The target is a bacterial shikimate kinase, with the sequence: MNIVLIGYRASGKTTVGKLLAEKMGIPFRDTDVLVEKNVGMPVKEILALLGWSFFRCREKEVVENIDLRENCVLATGGGVVLDPCNVELLKKMGIVIWLDAPLHDIIERLKDDARSGNTRPQFTCGDIEAETAEVLQRRLPLYREAADFTIDTAGKSALQIAEEITGYWEKREKYH

The starting binder has the sequence: SVTLPEAVRALKELKDLAAGSPENERAFEDFRKYFQKVIEEGGDRDELFAELPQLIEKVKASQ

Co-folded model of the target and the binder:
């Protein structure tokens, strides 16, 4: 049974996912990394060259073709839930866990990424806060519907979140 | 045969060569849309990939 992490970008999926995978002794995988491998360039460059539509098609191919013979922790792109076919496949793979981060935390992490030279989101021009709030608001129902379990990340360290997920996993294994 | 990573790299080269010429940038955008359609819809990749080197040479010759 795989553990699938969903949530908006900068919600902590990678950090939490890596800690969780280490704690459980299983591999960590990331759909964005797999897309980068299959296309041959970083996501930032894919978006600049070919746009979101191309990226979404490659993302769907990754979800459809990911090899799950071994259990893993799978971090997914923040927009993977936009395609209902992806959600259906992810729910068949394992337990879908939504990392529900407060808007403020997401914005602070995105600002830190921008100061480090990372590409800001390309949904709209201008204010990163307004763009983030708009996109997140539209996606919240999709994350809520897709999730088997929701973690409120407010005020929690990545380790605390990983421990909370492990606790949920242990309860589930006890009851089948 | 040409792989998707190889084709995408060639497409990026074409974009970089077209930069700074409105005519070449417009032509690049038309080709990029065609490229994307062929890859997404399962068109003739061999024909698409054969066109990339020709376009690169054409743009180089115009500089």
């Amino acid at each position: 049974m795989n553990i699938v992490l969903i949530g908006y970008r900068a919600s902590g999926k990678t950090t939490v996912g890596k800690l969780l995978a280490e704690k459980m002794g299983i591999p960590f995988r990331d759909t964005d990394v797999l897309v980068e491998k299959n296309v041959g360039m970083p996501v930032k460059e894919i978006l600049a060259l070919l746009g979101w539509s191309f990226f979404r098609c490659r993302e769907k191919e990754v979800v459809e073709n990911i090899d799950l013979r071994e259990n893993c922790v799978l971090a997914t792109g923040g927009g993977v839930v936009l395609d209902p076919c992806n959600v259906e496949l992810l729910k068949k793979m394992g337990i879908v866990i939504w990392l529900d981060a407060p808007l403020h935390d997401i914005i602070e992490r995105l600002k830190d990424d921008a100061r480090s030279g990372n590409t800001r989101p390309q949904f709209t021009c201008g204010d990163i806060e307004a763009e983030t709030a708009e996109v997140l608001q539209r996606r919240l129902p999709l994350y809520r519907e897709a999730a088997d379990f929701t973690i409120d990340t407010a005020g929690k360290s990545a380790l605390q979140i990983a421990e909370e997920i492990t606790g949920y996993w242990e309860k589930r294994e006890k009851y089948h | 045969s040409v792989t998707l990573p190889e084709a995408v790299r060639a497409l990026k080269e074409l974009k970089d060569l077209a930069a700074g010429s409105p005519e070449n940038e417009r032509a690049f955008e038309d080709f990029r849309k065609y490229f994307q359609k062929v890859i997404e819809e399962g068109g003739d990749r061999d024909e698409l990939f054969a066109e990339l080197p020709q376009l690169i040479e054409k743009v180089k010759a115009s500089q």

All structures, and all effects of a substitution on binding, are computed rather than measured.

## Variant 1: Leu4→Ile + Val8→Ala

Both substitutions lie in the binder's first helix. Leu4 only grazes the target's Asn38, Val39 and Arg58, while Val8 rests against its Val39, Met41 and Leu50. The pair is predicted to be deleterious, so the starting design remains the parent, the best design so far and the basis for the next comparison.

Ile4 meets the target's Phe54 and Arg58, and Ala8 touches only Phe54. Contacts shift along the helix, with the binder's Pro5 leaving target Val39 and Gly40 for Asn38. Alanine may be too small to fill the hydrophobic site that valine occupies, but the effects of the two substitutions cannot be separated.

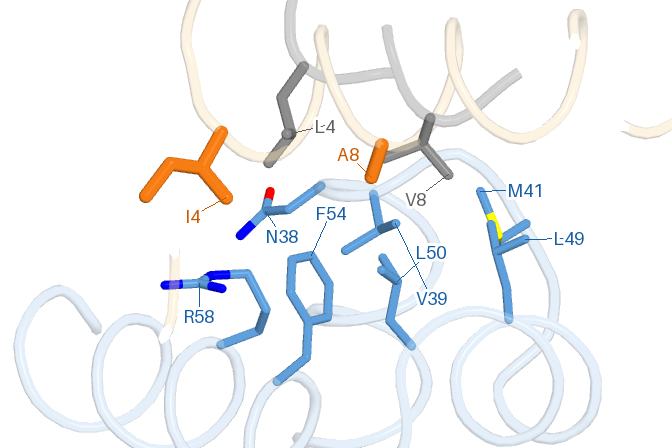
Leu4→Ile + Val8→Ala, with old side chains in gray, new ones in orange, and the target's Asn38, Val39, Met41, Leu49, Leu50, Phe54 and Arg58 in blue. These views use one predicted model apiece and draw its polar contacts as dashes; the text follows the consensus of the predictions, so the two can differ.

## Variant 2: Pro5→His

Pro5, near the start of the binder's first helix, lies against the target's Val39 and Gly40, where a helix gives way to a loop. Histidine here is predicted to impair binding severely, and the parent is kept. The variant cannot be placed reliably on the target, so its contacts are unknown. One possibility is that a bulky, polar ring does not fit so close to the target's backbone.

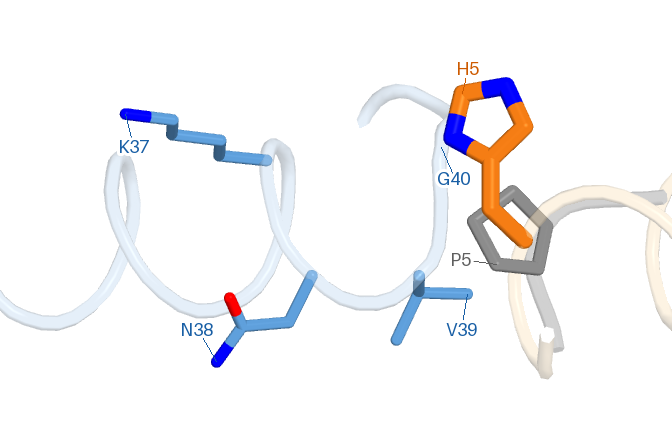
Pro5→His beside the target's Lys37, Asn38, Val39 and Gly40.

## Variant 3: Gln36→Ile

In the binder's second helix, Gln36 leans on the target's Phe54. The substitution is predicted to be beneficial, and this variant becomes the parent.

Ile36 keeps that contact and also reaches the target's Leu50, which the binder's Leu11 and Arg32 no longer touch. A branched hydrocarbon probably suits this nonpolar surface better than an amide, which gives up hydrogen bonds to water when it is buried.

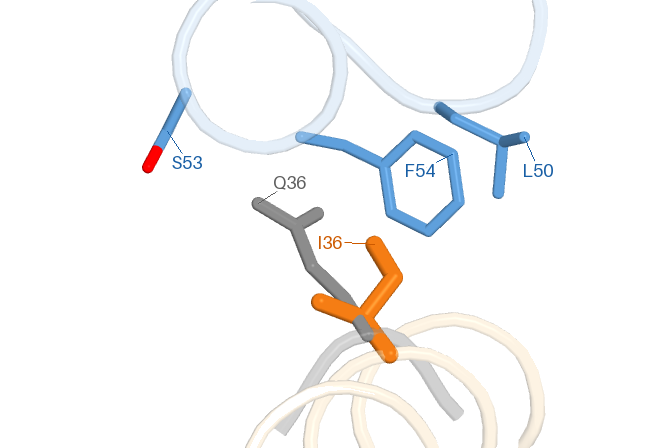
Gln36→Ile with the target's Leu50, Ser53 and Phe54.

## Variant 4: Leu4→Tyr

In the new parent, Leu4 of the first helix touches the target's Val39. Tyrosine is predicted to impair binding and is not carried forward.

Despite its size, Tyr4 only brushes the target's Asn38, Val39, Phe54 and Arg58. The binder's Pro5 loses target Val39 and Gly40, and its Val8 loses target Leu50. The larger ring seems to unseat its neighbors while offering little packing of its own.

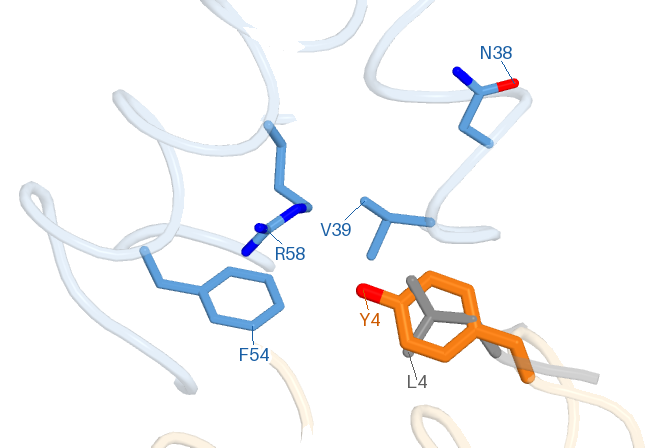
Leu4→Tyr near the target's Asn38, Val39, Phe54 and Arg58.

## Variant 5: Pro5→Val

Valine replaces the binder's Pro5, which sits on the target's Val39 and Gly40. The predicted effect is neutral, and proline stays. Val5 holds only the Gly40 contact. Taken with the histidine result, this suggests that the position needs a compact side chain more than it needs the proline ring itself.

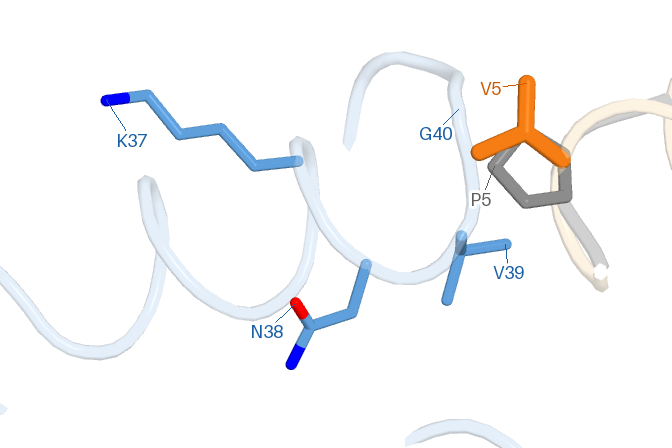
Pro5→Val alongside the target's Lys37, Asn38, Val39 and Gly40.

## Variant 6: Ile39→Gln

Ile39, in the binder's second helix, contacts the ring of the target's Phe54. Glutamine is predicted to be neutral, leaving the parent unchanged.

Gln39 still touches Phe54, although the binder's Ile36 loses its own contact with that ring. The methylene groups of glutamine may supply enough nonpolar surface while its amide stays in water.

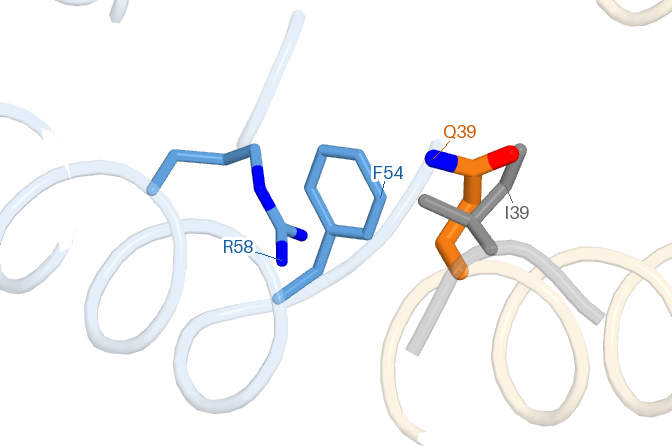
Ile39→Gln with the target's Phe54 and Arg58.

## Variant 7: Leu11→Ser

Leu11 sits midway along the binder's first helix, against the target's Leu49. Serine is predicted to be strongly deleterious, so leucine is retained.

Ser11 hardly reaches Leu49. A short, polar side chain probably leaves a gap where the leucines met, and serine's low preference for helices may also weaken the binder's fold.

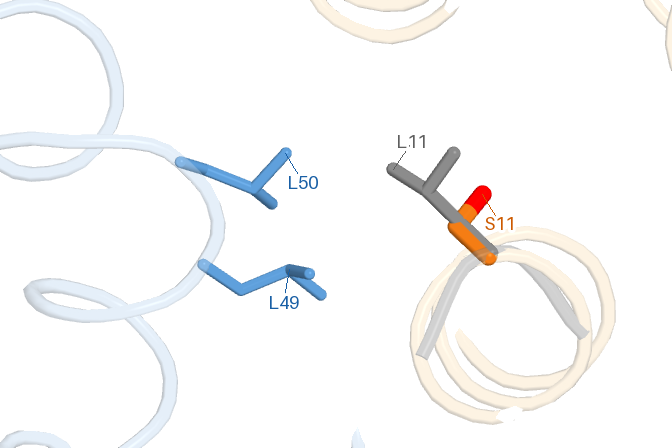
Leu11→Ser opposite the target's Leu49 and Leu50.

## Variant 8: Ile36→His

The parent's Ile36 spans the target's Leu50 and Phe54 from the second helix. Exchanging it for histidine is predicted to impair binding, and isoleucine stays.

His36 touches the target's Ser53 and Phe54 but not Leu50. Elsewhere, the binder's Leu11 and Lys12 regain target Leu50 and Met41, respectively, which apparently does not compensate. Both glutamine and histidine miss Leu50 and fare worse than isoleucine, which points to a preference for an aliphatic group that bridges Leu50 and Phe54.

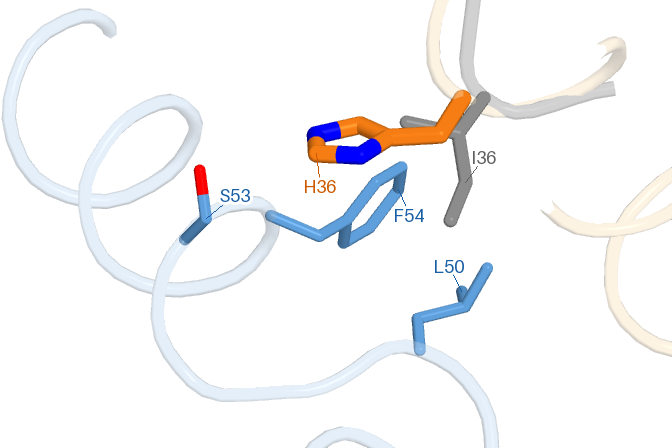
Ile36→His among the target's Leu50, Ser53 and Phe54.

## Variant 9: Ser21→Asp + Glu47→Lys

Ser21 lies in a binder loop and Glu47 in the binder's third helix, and neither has a lasting contact with the target. Together the substitutions are predicted to improve binding, and both pass into the new parent.

Asp21 and Lys47 also stay clear of the target, though the binder's Glu40 picks up a hydrogen bond to the backbone of target Phe54. The contacts offer no direct explanation. An effect on the binder's fold or charge distribution is possible, and neither substitution can be credited alone.

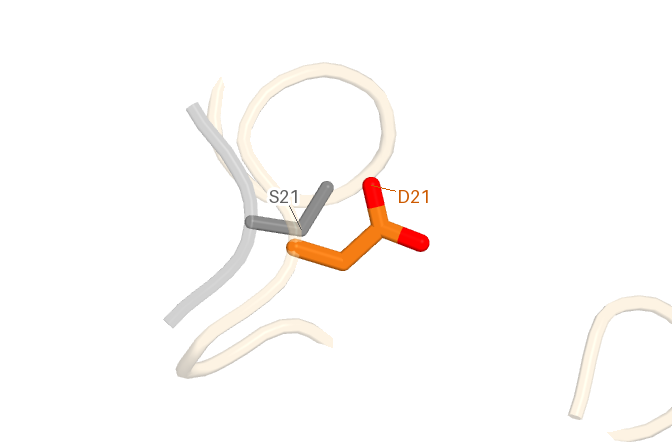
Ser21→Asp, with no target residue near enough to be drawn.

## Variant 10: Ile39→Leu

The binder's Ile39, resting on the target's Phe54, is exchanged for its isomer. Leucine is predicted to be deleterious and is not adopted.

Leu39 still meets Phe54, but the binder's Phe28, further back along the second helix, loses target Leu49. Since glutamine is tolerated here in an earlier parent, hydrophobicity alone cannot account for the result. Leucine's forked, nonpolar end may shift the helix in a way that isoleucine and the more flexible glutamine do not.

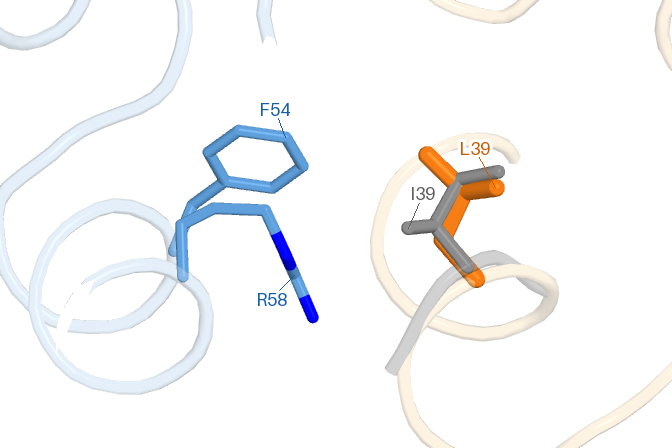
Ile39→Leu next to the target's Phe54 and Arg58.

## Variant 11: Leu11→Ala

This substitution trims the binder's Leu11, which contacts the target's Leu49, to a methyl group. It is predicted to impair binding, and the parent stands.

Ala11 makes only glancing contact with Leu49. The binder's Lys15 gains a hydrogen bond to the backbone of target Ala48, and its Glu40 trades the bond to the Phe54 backbone for a salt bridge with target Arg58. Lost nonpolar packing is the likely cost. The penalty is milder than that of serine in an earlier parent, perhaps because alanine is nonpolar and favors helices.

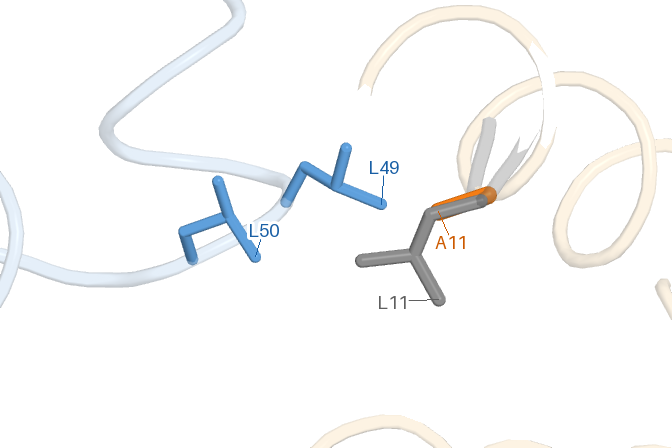
Leu11→Ala with the target's Leu49 and Leu50.

## Variant 12: Glu40→Asn

Near the end of the binder's second helix, Glu40 hydrogen-bonds to the backbone of the target's Phe54 and lies against its Cys57. Asparagine is predicted to be beneficial, making this variant the parent.

Asn40 keeps the Cys57 contact and forms hydrogen bonds with the target's Ser53 and Arg58, while the binder's Phe35 gains target Phe54. An amide can both donate and accept hydrogen bonds, which suits a site offering a hydroxyl and a guanidinium group. The shorter side chain may also let the helix settle closer.

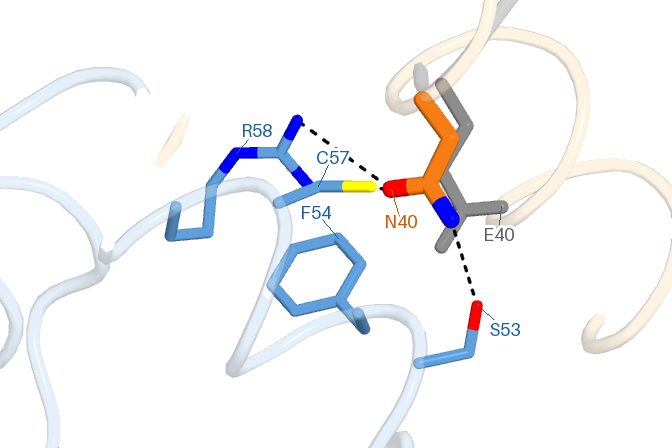
Glu40→Asn amid the target's Ser53, Phe54, Cys57 and Arg58.

## Variant 13: Leu11→Lys

Lysine takes the place of the binder's Leu11, the first-helix partner of target Leu49. The change is predicted to be highly deleterious, and leucine remains.

No dependable model of the complex emerges. Lysine is long enough to reach Leu49, but it would probably bring a charge into a nonpolar contact. Along with serine and alanine, it suggests that this position needs both bulk and hydrophobicity.

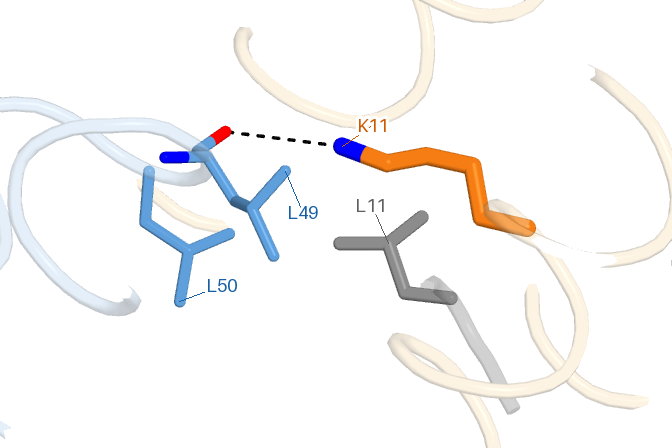
Leu11→Lys near the target's Leu49 and Leu50.

## Variant 14: Leu4→Trp + Lys15→Met

These positions lie toward opposite ends of the binder's first helix. Leu4 skims the target's Asn38, Val39 and Arg58, and Lys15 rests on its Leu49. The combination is predicted to impair binding greatly, and neither substitution is kept.

Trp4 hydrogen-bonds to the backbone of target Asn38 and presses against Phe54 and Arg58, while Met15 preserves the Leu49 contact. However, the binder's Pro5 loses target Val39 and Gly40, and its Phe35 loses target Phe54. The resemblance to the tyrosine variant suggests that a large ring at position 4 displaces more useful contacts, although methionine may share the blame.

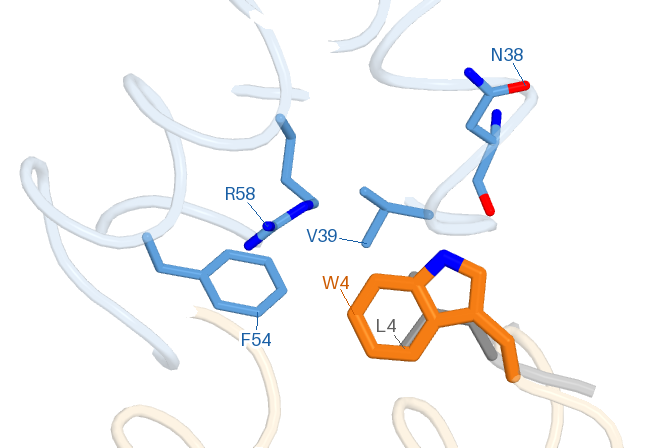
Leu4→Trp with the target's Asn38, Val39, Phe54 and Arg58.

## Variant 15: Val8→Ile

Val8 of the binder's first helix nestles among the target's Val39, Met41 and Leu50. Lengthening it to isoleucine is predicted to be neutral, so the parent keeps valine.

Ile8 holds the same partners and adds target Phe54, while the binder's Phe35 loses its contact with that ring. The site appears to have room for the extra carbon, with the gain and the loss roughly cancelling.

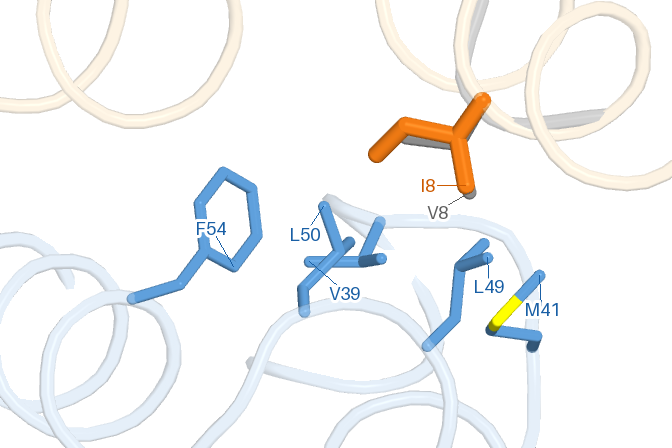
Val8→Ile among the target's Val39, Met41, Leu49, Leu50 and Phe54.

## Variant 16: Phe35→Ile

From the binder's second helix, Phe35 reaches the target's Leu50 and Phe54. Isoleucine is predicted to impair binding sharply and is set aside.

Ile35 makes no persistent contact with the target. Nonpolar character alone seems insufficient here, probably because the shorter, branched side chain lacks the reach and flat face of the aromatic ring.

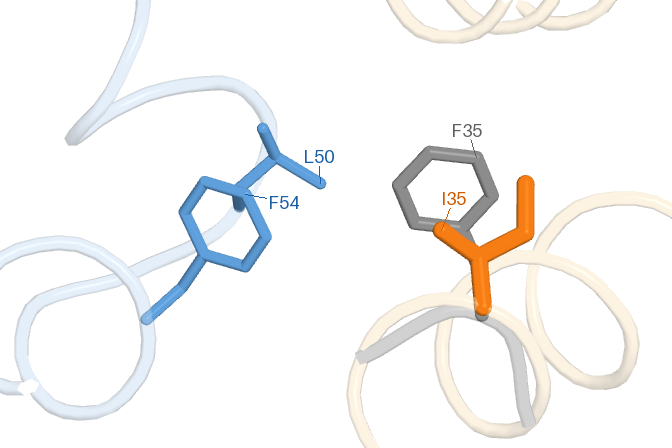
Phe35→Ile beside the target's Leu50 and Phe54.

## Variant 17: Phe35→Asp

Aspartate replaces the same binder ring, which in the parent lies against target Leu50 and Phe54. The substitution is predicted to be strongly deleterious, and phenylalanine is retained.

Asp35 has no stable partner on the target, and the losses spread. The binder's Leu11 and Phe28 leave target Leu49 and its Ile39 leaves target Phe54, while only its Leu4 gains a contact, with target Val39. A short, charged group probably both vacates the ring's space and disturbs the nonpolar cluster around it.

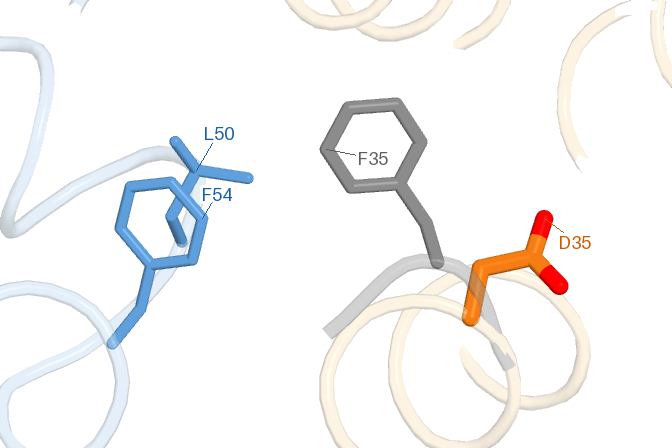
Phe35→Asp with the target's Leu50 and Phe54.

## The resulting design

The best design overall is variant 12, which carries Ser21→Asp + Gln36→Ile + Glu40→Asn + Glu47→Lys. It is predicted to bind far better than the starting design, and its interface is modelled with confidence.

Its sequence is: SVTLPEAVRALKELKDLAAGDPENERAFEDFRKYFIKVINEGGDRDKLFAELPQLIEKVKASQ

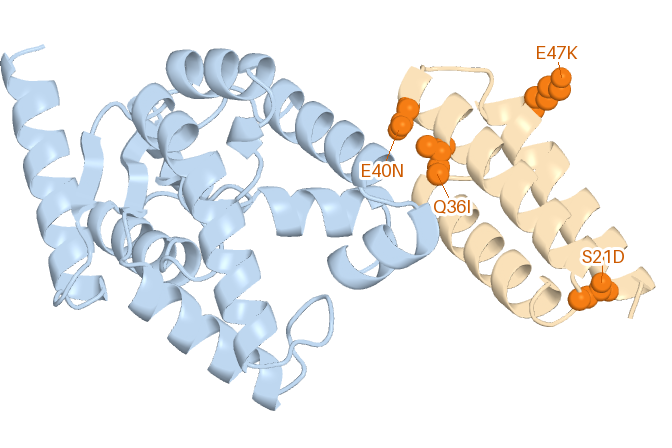
The whole final complex, with the target in pale blue, the binder in pale orange and the side chains that differ from the start as orange spheres.

## What the predictions favor

The predictions favor a binder whose first two helices cover the target's Leu49, Leu50 and Phe54 with well-fitted nonpolar side chains. On the binder, that means a bulky hydrophobic residue such as leucine at position 11, the reach of phenylalanine at 35, and isoleucine at 36 to bridge Leu50 and Phe54. At the polar edge of this patch, asparagine is preferred to glutamate at binder position 40, where it can hydrogen-bond to the target's Ser53 and Arg58.

Toward the target's Val39, Gly40 and Met41, compact binder residues are favored: proline or valine at position 5, and valine or isoleucine at 8. Position 39 accepts isoleucine or glutamine. The binder's Asp21 and Lys47 are favored as a pair, for reasons the contacts leave open.

The predictions argue against small or charged residues at binder position 11, removal of the ring at 35, histidine at 5 or 36, leucine at 39, and tyrosine, or possibly any large ring, at 4. New contacts often come at the expense of existing ones on this target, so a substitution is best judged by whether the packing around Leu49, Leu50 and Phe54 holds up as a whole.